Researcher: A leucine on one of the target's helices lies in the middle of this site, with the binder touching both its side chain and its backbone. The target is a bacterial carboxymuconolactone decarboxylase-like domain-containing protein.

Its sequence is: MTLLDVFRAHPATYRPLLDYHEAVMRGPSAFTVAERELMAAYVSGLNACGYCLGVHRVTAERFGVDRDLLDGLLTDLDHARGVDDRMRAVLRYVGQLTVAPAALTRDDAVAVLEAGWGEDALHDAASVCGLFNLMNRIVDGMGVTADDDYLDISGRRLAEGGYAALKELL

The starting minibinder, 81 residues long, is: MKLFNFEGKSVEEMVRQMEEKFPEVIEELEEMGKDVKEVKPQRRHFKILKEAIPRNTQEQSKAYLEHAANLLWKVVSRILN

Computed backbone of the complex, before any changes:
């Protein structure tokens, strides 16, 4: 069962959700598309969602994220090479929001602002984080799986056409 | 199959079990010739959770630790299949 199979079974639900993905992941933001795809993959790794991790790893790579960067971030965020301290602060924030949201404090948000991001960027990071926590649950709850070949195809498709274009495959 | 014995345990004991289990799981999987790449994100997940424990209630910490343990089991099961 692929994620497209789930979308095809429930178009009234997933057509607007695909438009929401497009707004969050491709719309105007202080974050590049590559940075938002990196956040999606990072969240998915923390949630042990192999499908979403695989798809968004491929998508991020297509936008220029080094193939070893994500593994470094998921191994040791504080010492991973290939991100600056501004982006490291964002990943720390989305990690906290993913793993232990009840412990999130004003100081966690302030740390992102003090790293040089604006309040709209903080909102956008939280939006990417929330979206992929939602998607990780749908994917896992519906038993969506794929082999590496399909993950590569799916990630390339997202990189080339974005999210709203998937509505053409419904 | 259970990797952990959490029933009736304190947060401190649950943390201790998780701290001991990660290197054991990695070593066992490597001895079987398995790729342990998928285990490392769960170690990061646990690290984030440990740092959050002082800011959570005991009940929240227990719920989060049980979830983190379940995610580790999910990953290990996927590797072994």
């Amino acid at each position: 069962m692929t994620l497209l199979d789930v979308f095809r079974a429930h178009p009234a639900t997933y057509r607007p959700l695909l438009d929401y993905h497009e707004a969050v992941m491709r719309g105007p933001s202080a974050f590049t598309v590559a940075e938002r795809e990196l956040m999606a993959a990072y969240v998915s790794g923390l949630n042990a969602c192999g499908y979403c991790l695989g798809v968004h790893r491929v998508t991020a790579e297509r936008f220029g994220v080094d193939r070893d960067l994500l593994d470094g971030l998921l191994t040791d965020l504080d010492h991973a090479r290939g991100v600056d301290d501004r982006m490291r602060a964002v990943l720390r924030y989305v990690g906290q929001l993913t793993v232990a949201p009840a412990a999130l404090t004003r100081d966690d948000a302030v740390a992102v602002l003090e790293a040089g991001w604006g309040e709209d960027a903080l909102h956008d990071a939280a939006s990417v984080c929330g979206l992929f926590n939602l998607m990780n649950r749908i994917v896992d709850g519906m038993g969506v799986t794929a082999d590496d070949d399909y993950l590569d195809i799916s990630g390339r498709r997202l990189a080339e056409g974005g999210y709203a274009a998937l509505k053409e495959l419904l | 199959m259970k990797l952990f014995n959490f029933e009736g345990k304190s947060v401190e004991e649950m943390v201790r079990q998780m701290e001991e289990k990660f290197p054991e799981v990695i070593e066992e999987l490597e001895e079987m010739g398995k790729d342990v790449k998928e285990v490392k994100p769960q170690r990061r997940h646990f690290k984030i959770l440990k740092e959050a424990i002082p800011r959570n209630t005991q009940e929240q910490s227990k719920a989060y630790l049980e979830h983190a343990a379940n995610l580790l089991w999910k990953v290990v099961s996927r590797i072994l299949n």

How do they fit together?

Modeller: The binder's second helix lies against that leucine, Leu46. The following loop reaches target Ala103, and the third helix meets the target around Ala48 and Ala102. All structures and outcomes here are computed, with no experimental confirmation. Each variant mutates the binder and is compared with the parent, the best design so far.

Researcher: What does V75W do in the third helix?

Modeller: It is computed to be unfavorable. Valine only grazes target Ala48, whereas tryptophan rests on Ala48 and Gly50. However, binder Asn56, Tyr64 and Lys74 each lose a contact, suggesting that the bulky ring shifts the binder.

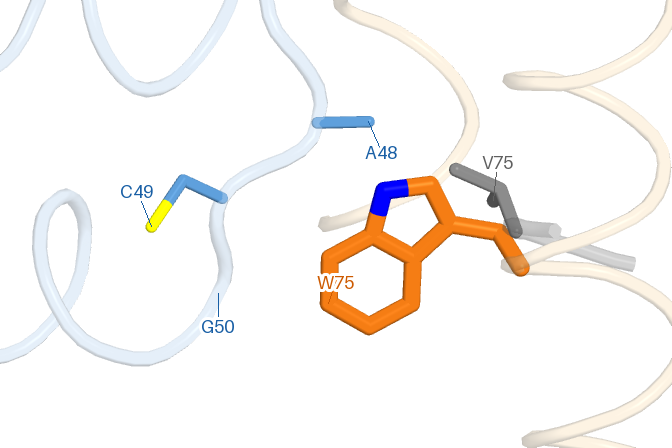
V75W beside target Ala48 and Gly50, with the old side chain gray, the new one orange and target residues blue. Each close-up shows one of several predicted models, with close polar atoms joined by dashes; the description keeps to bonds found in a majority of the models.

Researcher: And H45L, in the second helix?

Modeller: This mutation is computed to be unfavorable. Histidine hydrogen-bonds to the backbone of target Leu46 and touches Val99. Leucine packs against both but cannot make the bond, and binder Gln42 loses touch with target Ala48.

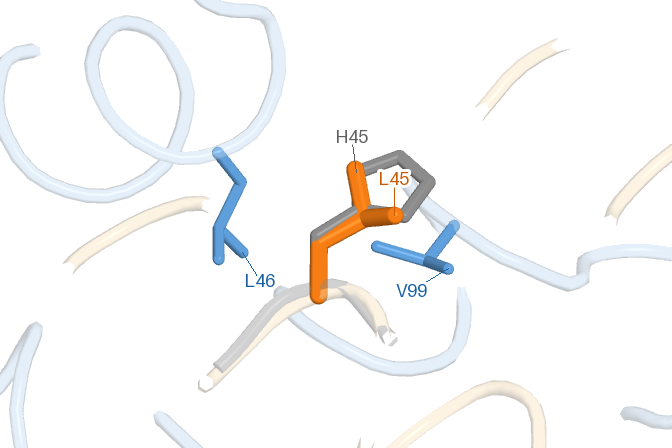
H45L with target Leu46 and Val99.

Researcher: How does L71S fare in the third helix?

Modeller: It is computed to be strongly unfavorable. Leucine covers target Asn47 and Ala48, while serine hardly reaches Ala48. New contacts from binder Lys74 and Val75 apparently cannot replace that hydrophobic cover.

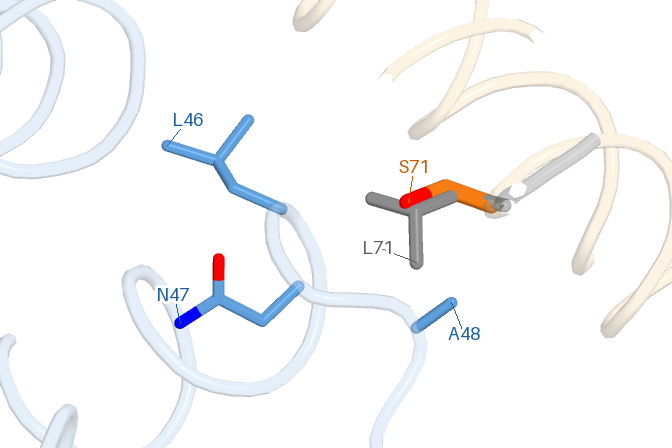
L71S beside target Asn47 and Ala48.

Researcher: What about H45V?

Modeller: The computed effect is neutral, so the parent stays. Valine gives up the backbone hydrogen bond and packs against target Leu46 and Val99, as leucine does. The bond therefore seems dispensable, and the contacts do not explain why valine fares better than leucine.

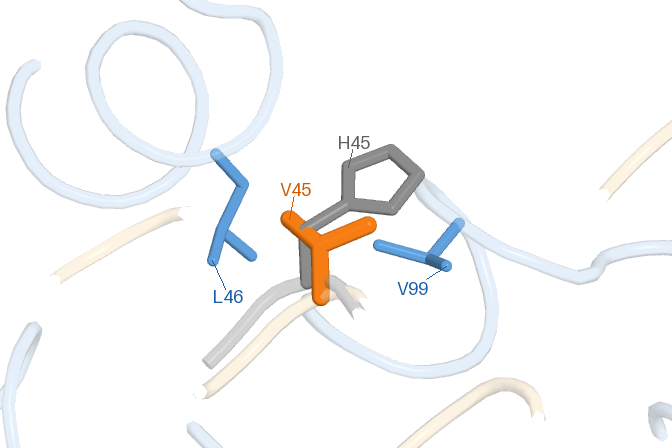
H45V with target Leu46 and Val99.

Researcher: In the loop, what comes of N56W?

Modeller: That variant is computed to be unfavorable. Asparagine's hydrogen bond to the backbone of target Ala103 gives way to packing on Ala100, Ala102 and Ala103. Binder Tyr64 loses its hold on target Ala100 and Pro101 and its bond to Ala102, so the two rings may compete for this surface.

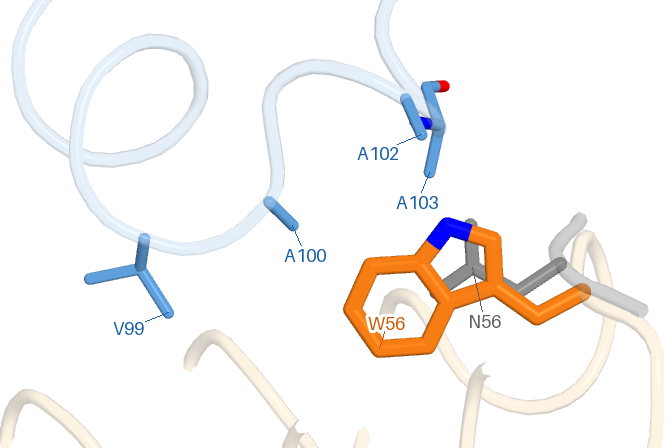
N56W near target Ala100, Ala102 and Ala103.

Researcher: And K74W, in the third helix?

Modeller: It too is computed to be unfavorable. Lysine forms a salt bridge with target Asp140 and a hydrogen bond to the Ala48 backbone. Tryptophan merely brushes Ala48, which suggests that this spot suits a long, positively charged side chain.

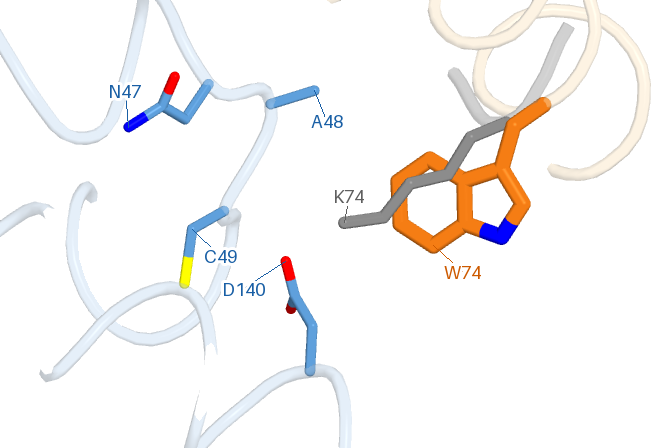
K74W with target Ala48 and Asp140.

Researcher: What if H45T and K74L come together?

Modeller: The pair is computed to be unfavorable. Threonine keeps histidine's contacts with target Leu46 and Val99, but leucine loses lysine's links to Ala48 and Asp140. That loss is a plausible cause, although neither mutation is isolated.

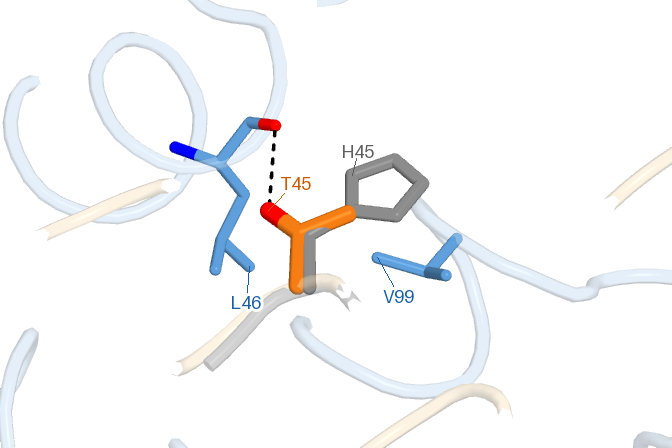
H45T with target Leu46 and Val99.

Researcher: What happens with P41I in the second helix?

Modeller: It is computed to be strongly favorable and becomes the parent. Isoleucine retains proline's contacts with target Gly45 and Leu74 and adds Leu46. Binder Lys37 gains a salt bridge to target Asp71, and binder Lys40 reaches target Thr75. The larger hydrophobic side chain probably fills the space between the leucines better, and removing proline may also steady the helix.

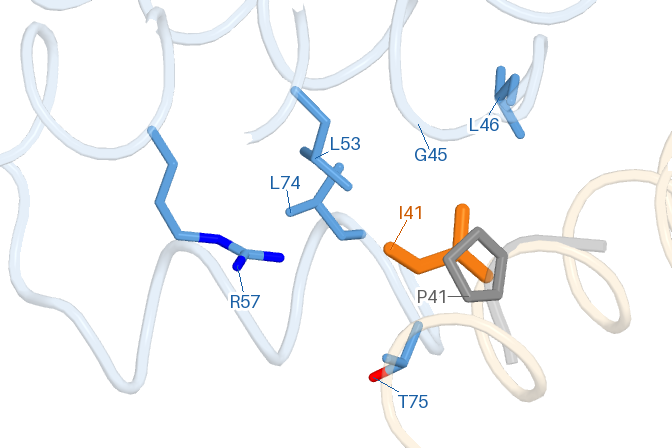
P41I among target Gly45, Leu46 and Leu74.

Researcher: With Ile41 in place, what does R44Q do?

Modeller: This is computed to be favorable and is carried forward. In the parent, arginine lies against target Thr75 and Leu77 and pairs with Asp78. Glutamine gives up the salt bridge but hydrogen-bonds to target Tyr42 and the backbones of Leu73, Leu74 and Leu77, while packing along Thr75 to Leu77. Its amide both donates and accepts hydrogen bonds, which probably suits this accessible backbone.

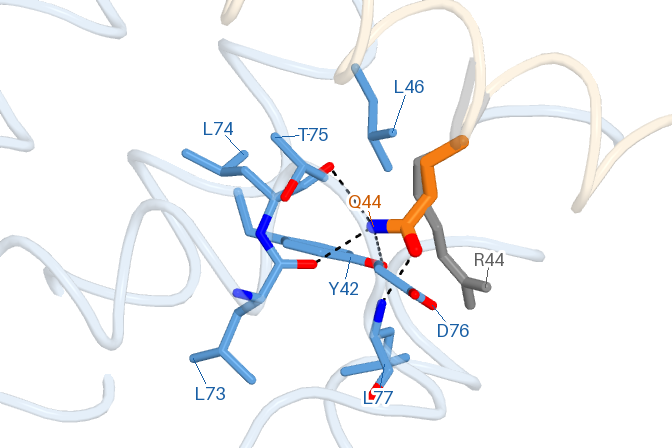
R44Q with target Tyr42 and the stretch from Leu73 to Leu77.

Researcher: How about N56W combined with Y64L in the third helix?

Modeller: Together they are computed to be unfavorable. Tryptophan adds target Ala100 to asparagine's contact with Ala103. Leucine only skims Val99, giving up tyrosine's packing from Ala100 to Ala102 and its backbone hydrogen bond. Tryptophan seems a poor substitute for tyrosine on this surface.

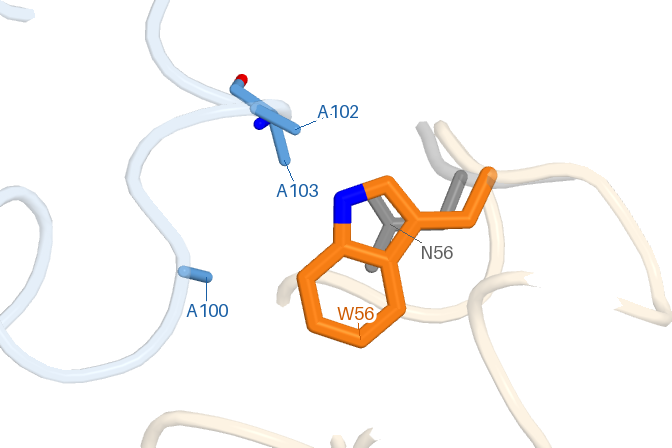
N56W beside target Ala100, Ala102 and Ala103.

Researcher: What does R55N change in the loop?

Modeller: It is computed to be neutral and is not kept. Arginine's salt bridge with target Asp108 disappears, and asparagine touches Ala103 instead. The charge pair may contribute little.

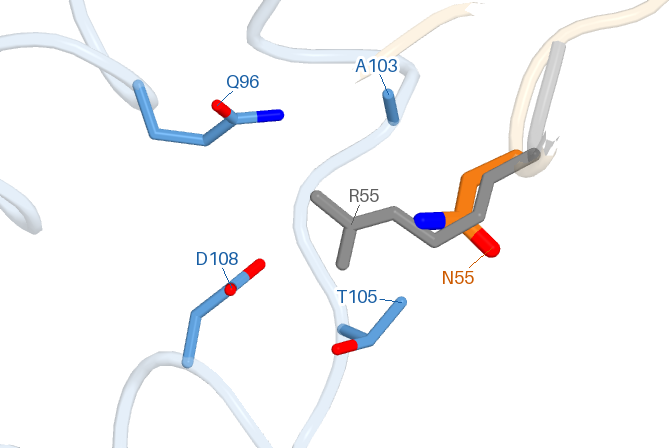
R55N near target Ala103 and Asp108.

Researcher: And K37L, in the second helix, with R55K?

Modeller: The computed result is again neutral, leaving the parent unchanged. Leucine still touches target Asp71 but loses the salt bridge. Binder Lys55 preserves the pairing with target Asp108 and adds contact with Ala103.

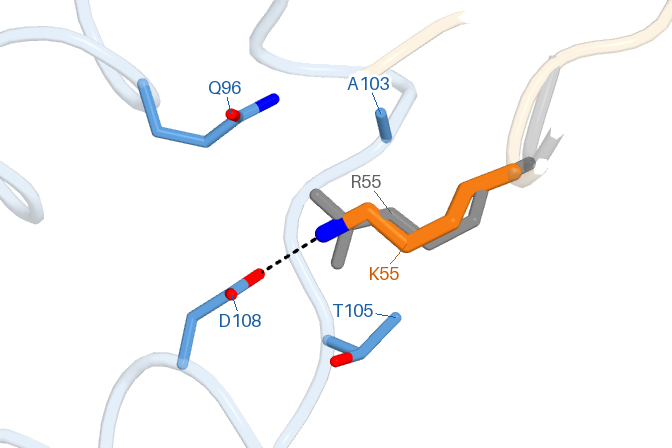
R55K near target Ala103 and Asp108.

Researcher: What does the shorter amide of Q44N do?

Modeller: It is computed to be neutral, so glutamine stays. Asparagine keeps the hydrogen bonds to target Tyr42 and Leu74 but loses those to Leu73 and Leu77. The remaining bonds may suffice, or a new salt bridge from binder Lys47 to target Asp76 may compensate.

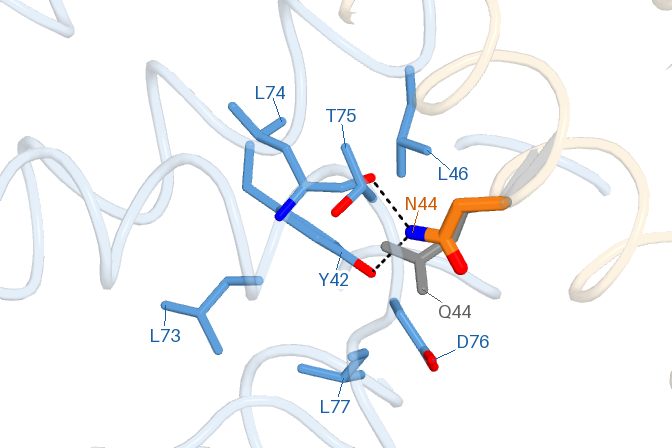
Q44N with target Tyr42, Leu73, Leu74 and Leu77.

Researcher: What about Q42K with I48L, both in the second helix?

Modeller: This variant is computed to be strongly unfavorable. Lysine keeps glutamine's bond to the target Gly45 backbone and adds one to Leu46. Leucine retains isoleucine's packing on target Leu46, Gly95 and Val99, and its backbone bonds to Gln96. Yet binder Ile41 loses target Gly45 and Leu46, and binder His45 loses its hydrogen bond. The helix may sit less well, though neither mutation can be blamed alone.

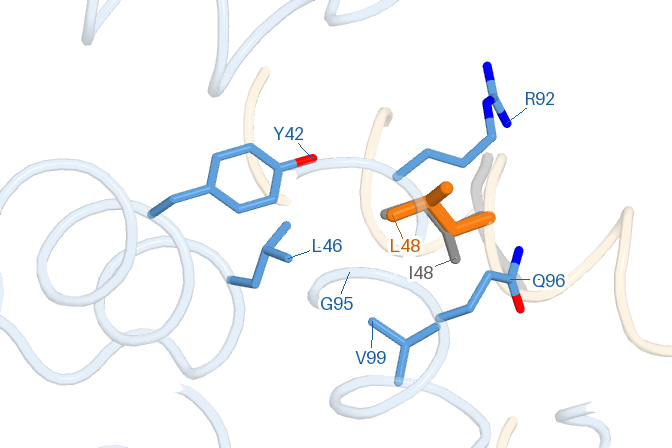
I48L among target Leu46, Gly95, Gln96 and Val99.

Researcher: How does the charge reversal R55E fare?

Modeller: It is computed to be neutral, and arginine remains. Glutamate loses the salt bridge to target Asp108 and rests against Ala103 and Thr105. As with asparagine, this suggests that the position does not need a positive charge.

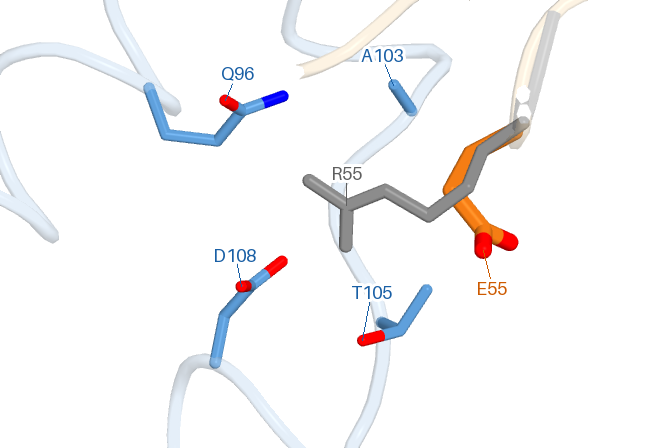
R55E near target Ala103, Thr105 and Asp108.

Researcher: And Q44N together with H45R?

Modeller: The combination is computed to be unfavorable. Of glutamine's hydrogen bonds, asparagine keeps only the one to target Leu74. Arginine retains histidine's contacts and adds packing on target Leu46. Since Q44N alone is neutral and keeps the bond to target Tyr42, arginine probably causes the decline in this pairing, perhaps by disturbing its neighbor.

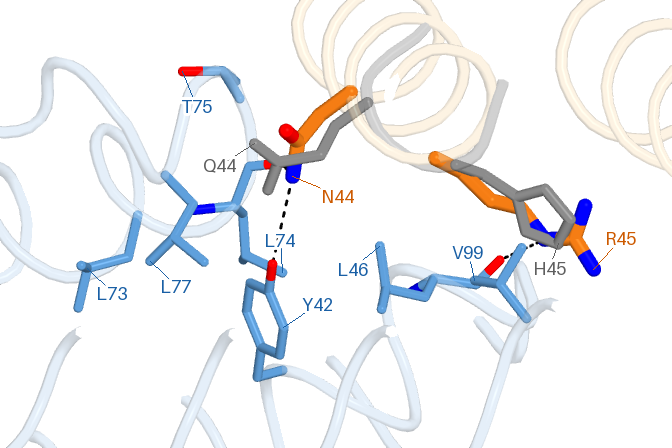
Q44N and H45R with target Tyr42, Leu46, Leu74 and Val99.

Researcher: What follows from N56L in the loop and W73E in the third helix?

Modeller: They are computed to be favorable, and both enter the parent. Leucine extends asparagine's contact with target Ala103 to Ala102 and, unlike tryptophan, leaves binder Tyr64 in place. Modest hydrophobic bulk plausibly suits these alanines. Binder position 73 makes no lasting target contact before or after, but it could act indirectly, so the credit cannot be divided.

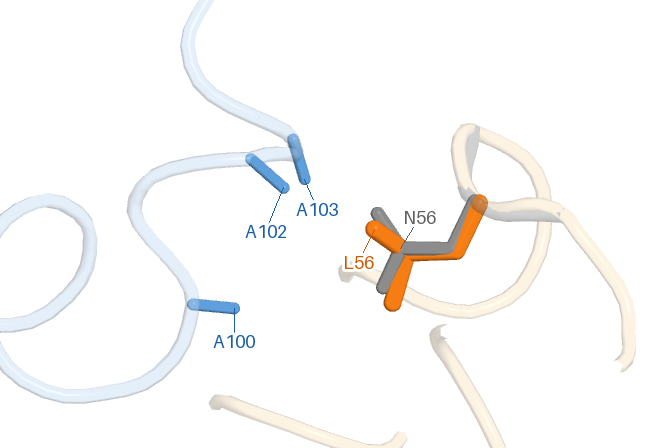
N56L beside target Ala102 and Ala103.

Researcher: What about K37L paired with A68V in the third helix?

Modeller: That is computed to be neutral, so neither is kept. Leucine trades lysine's salt bridge with target Asp71 for simple packing. Neither alanine nor valine at binder position 68 consistently touches the target.

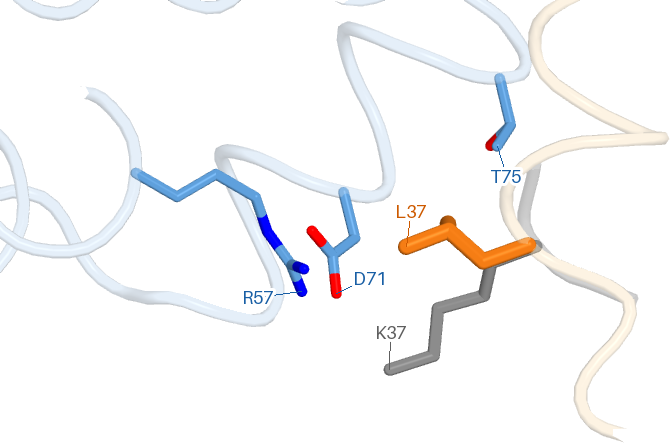
K37L near target Arg57, Asp71 and Thr75.

Researcher: Which design is best overall?

Modeller: The one carrying P41I, R44Q, N56L and W73E. It is computed to be far more favorable than the start, and its interface is predicted with confidence.

Its sequence is: MKLFNFEGKSVEEMVRQMEEKFPEVIEELEEMGKDVKEVKIQRQHFKILKEAIPRLTQEQSKAYLEHAANLLEKVVSRILN

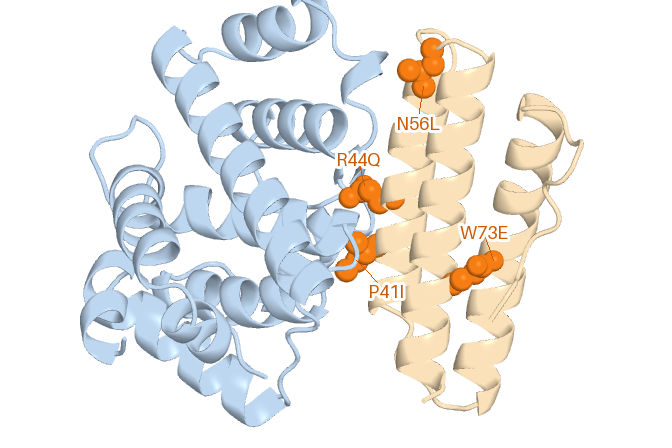
The final complex, with the target pale blue, the binder pale orange and side chains that differ from the start as orange spheres.

Researcher: So what does this target want from a binder?

Modeller: On the binder's second helix, the predictions favor a branched hydrophobic residue at 41, against target Leu46 and Leu74, and an amide at 44, bonding to target Tyr42 and the nearby backbone. Position 45 accepts histidine or valine. Binder Gln42 and Ile48 are best retained, though the evidence comes only from changing them together.

On the third helix, they favor Tyr64 over target Ala100 to Ala102, hydrophobic Leu71 on target Asn47 and Ala48, and positive Lys74 facing target Asp140. Binder Leu56 and Glu73 are favored as a pair, while the salt bridges from positions 37 and 55 appear optional.

The predictions argue against tryptophan at binder positions 56, 74 and 75, a small polar residue at 71, and leucine at 45, as well as arginine there alongside Asn44. Added contacts tend not to help when neighboring residues lose theirs.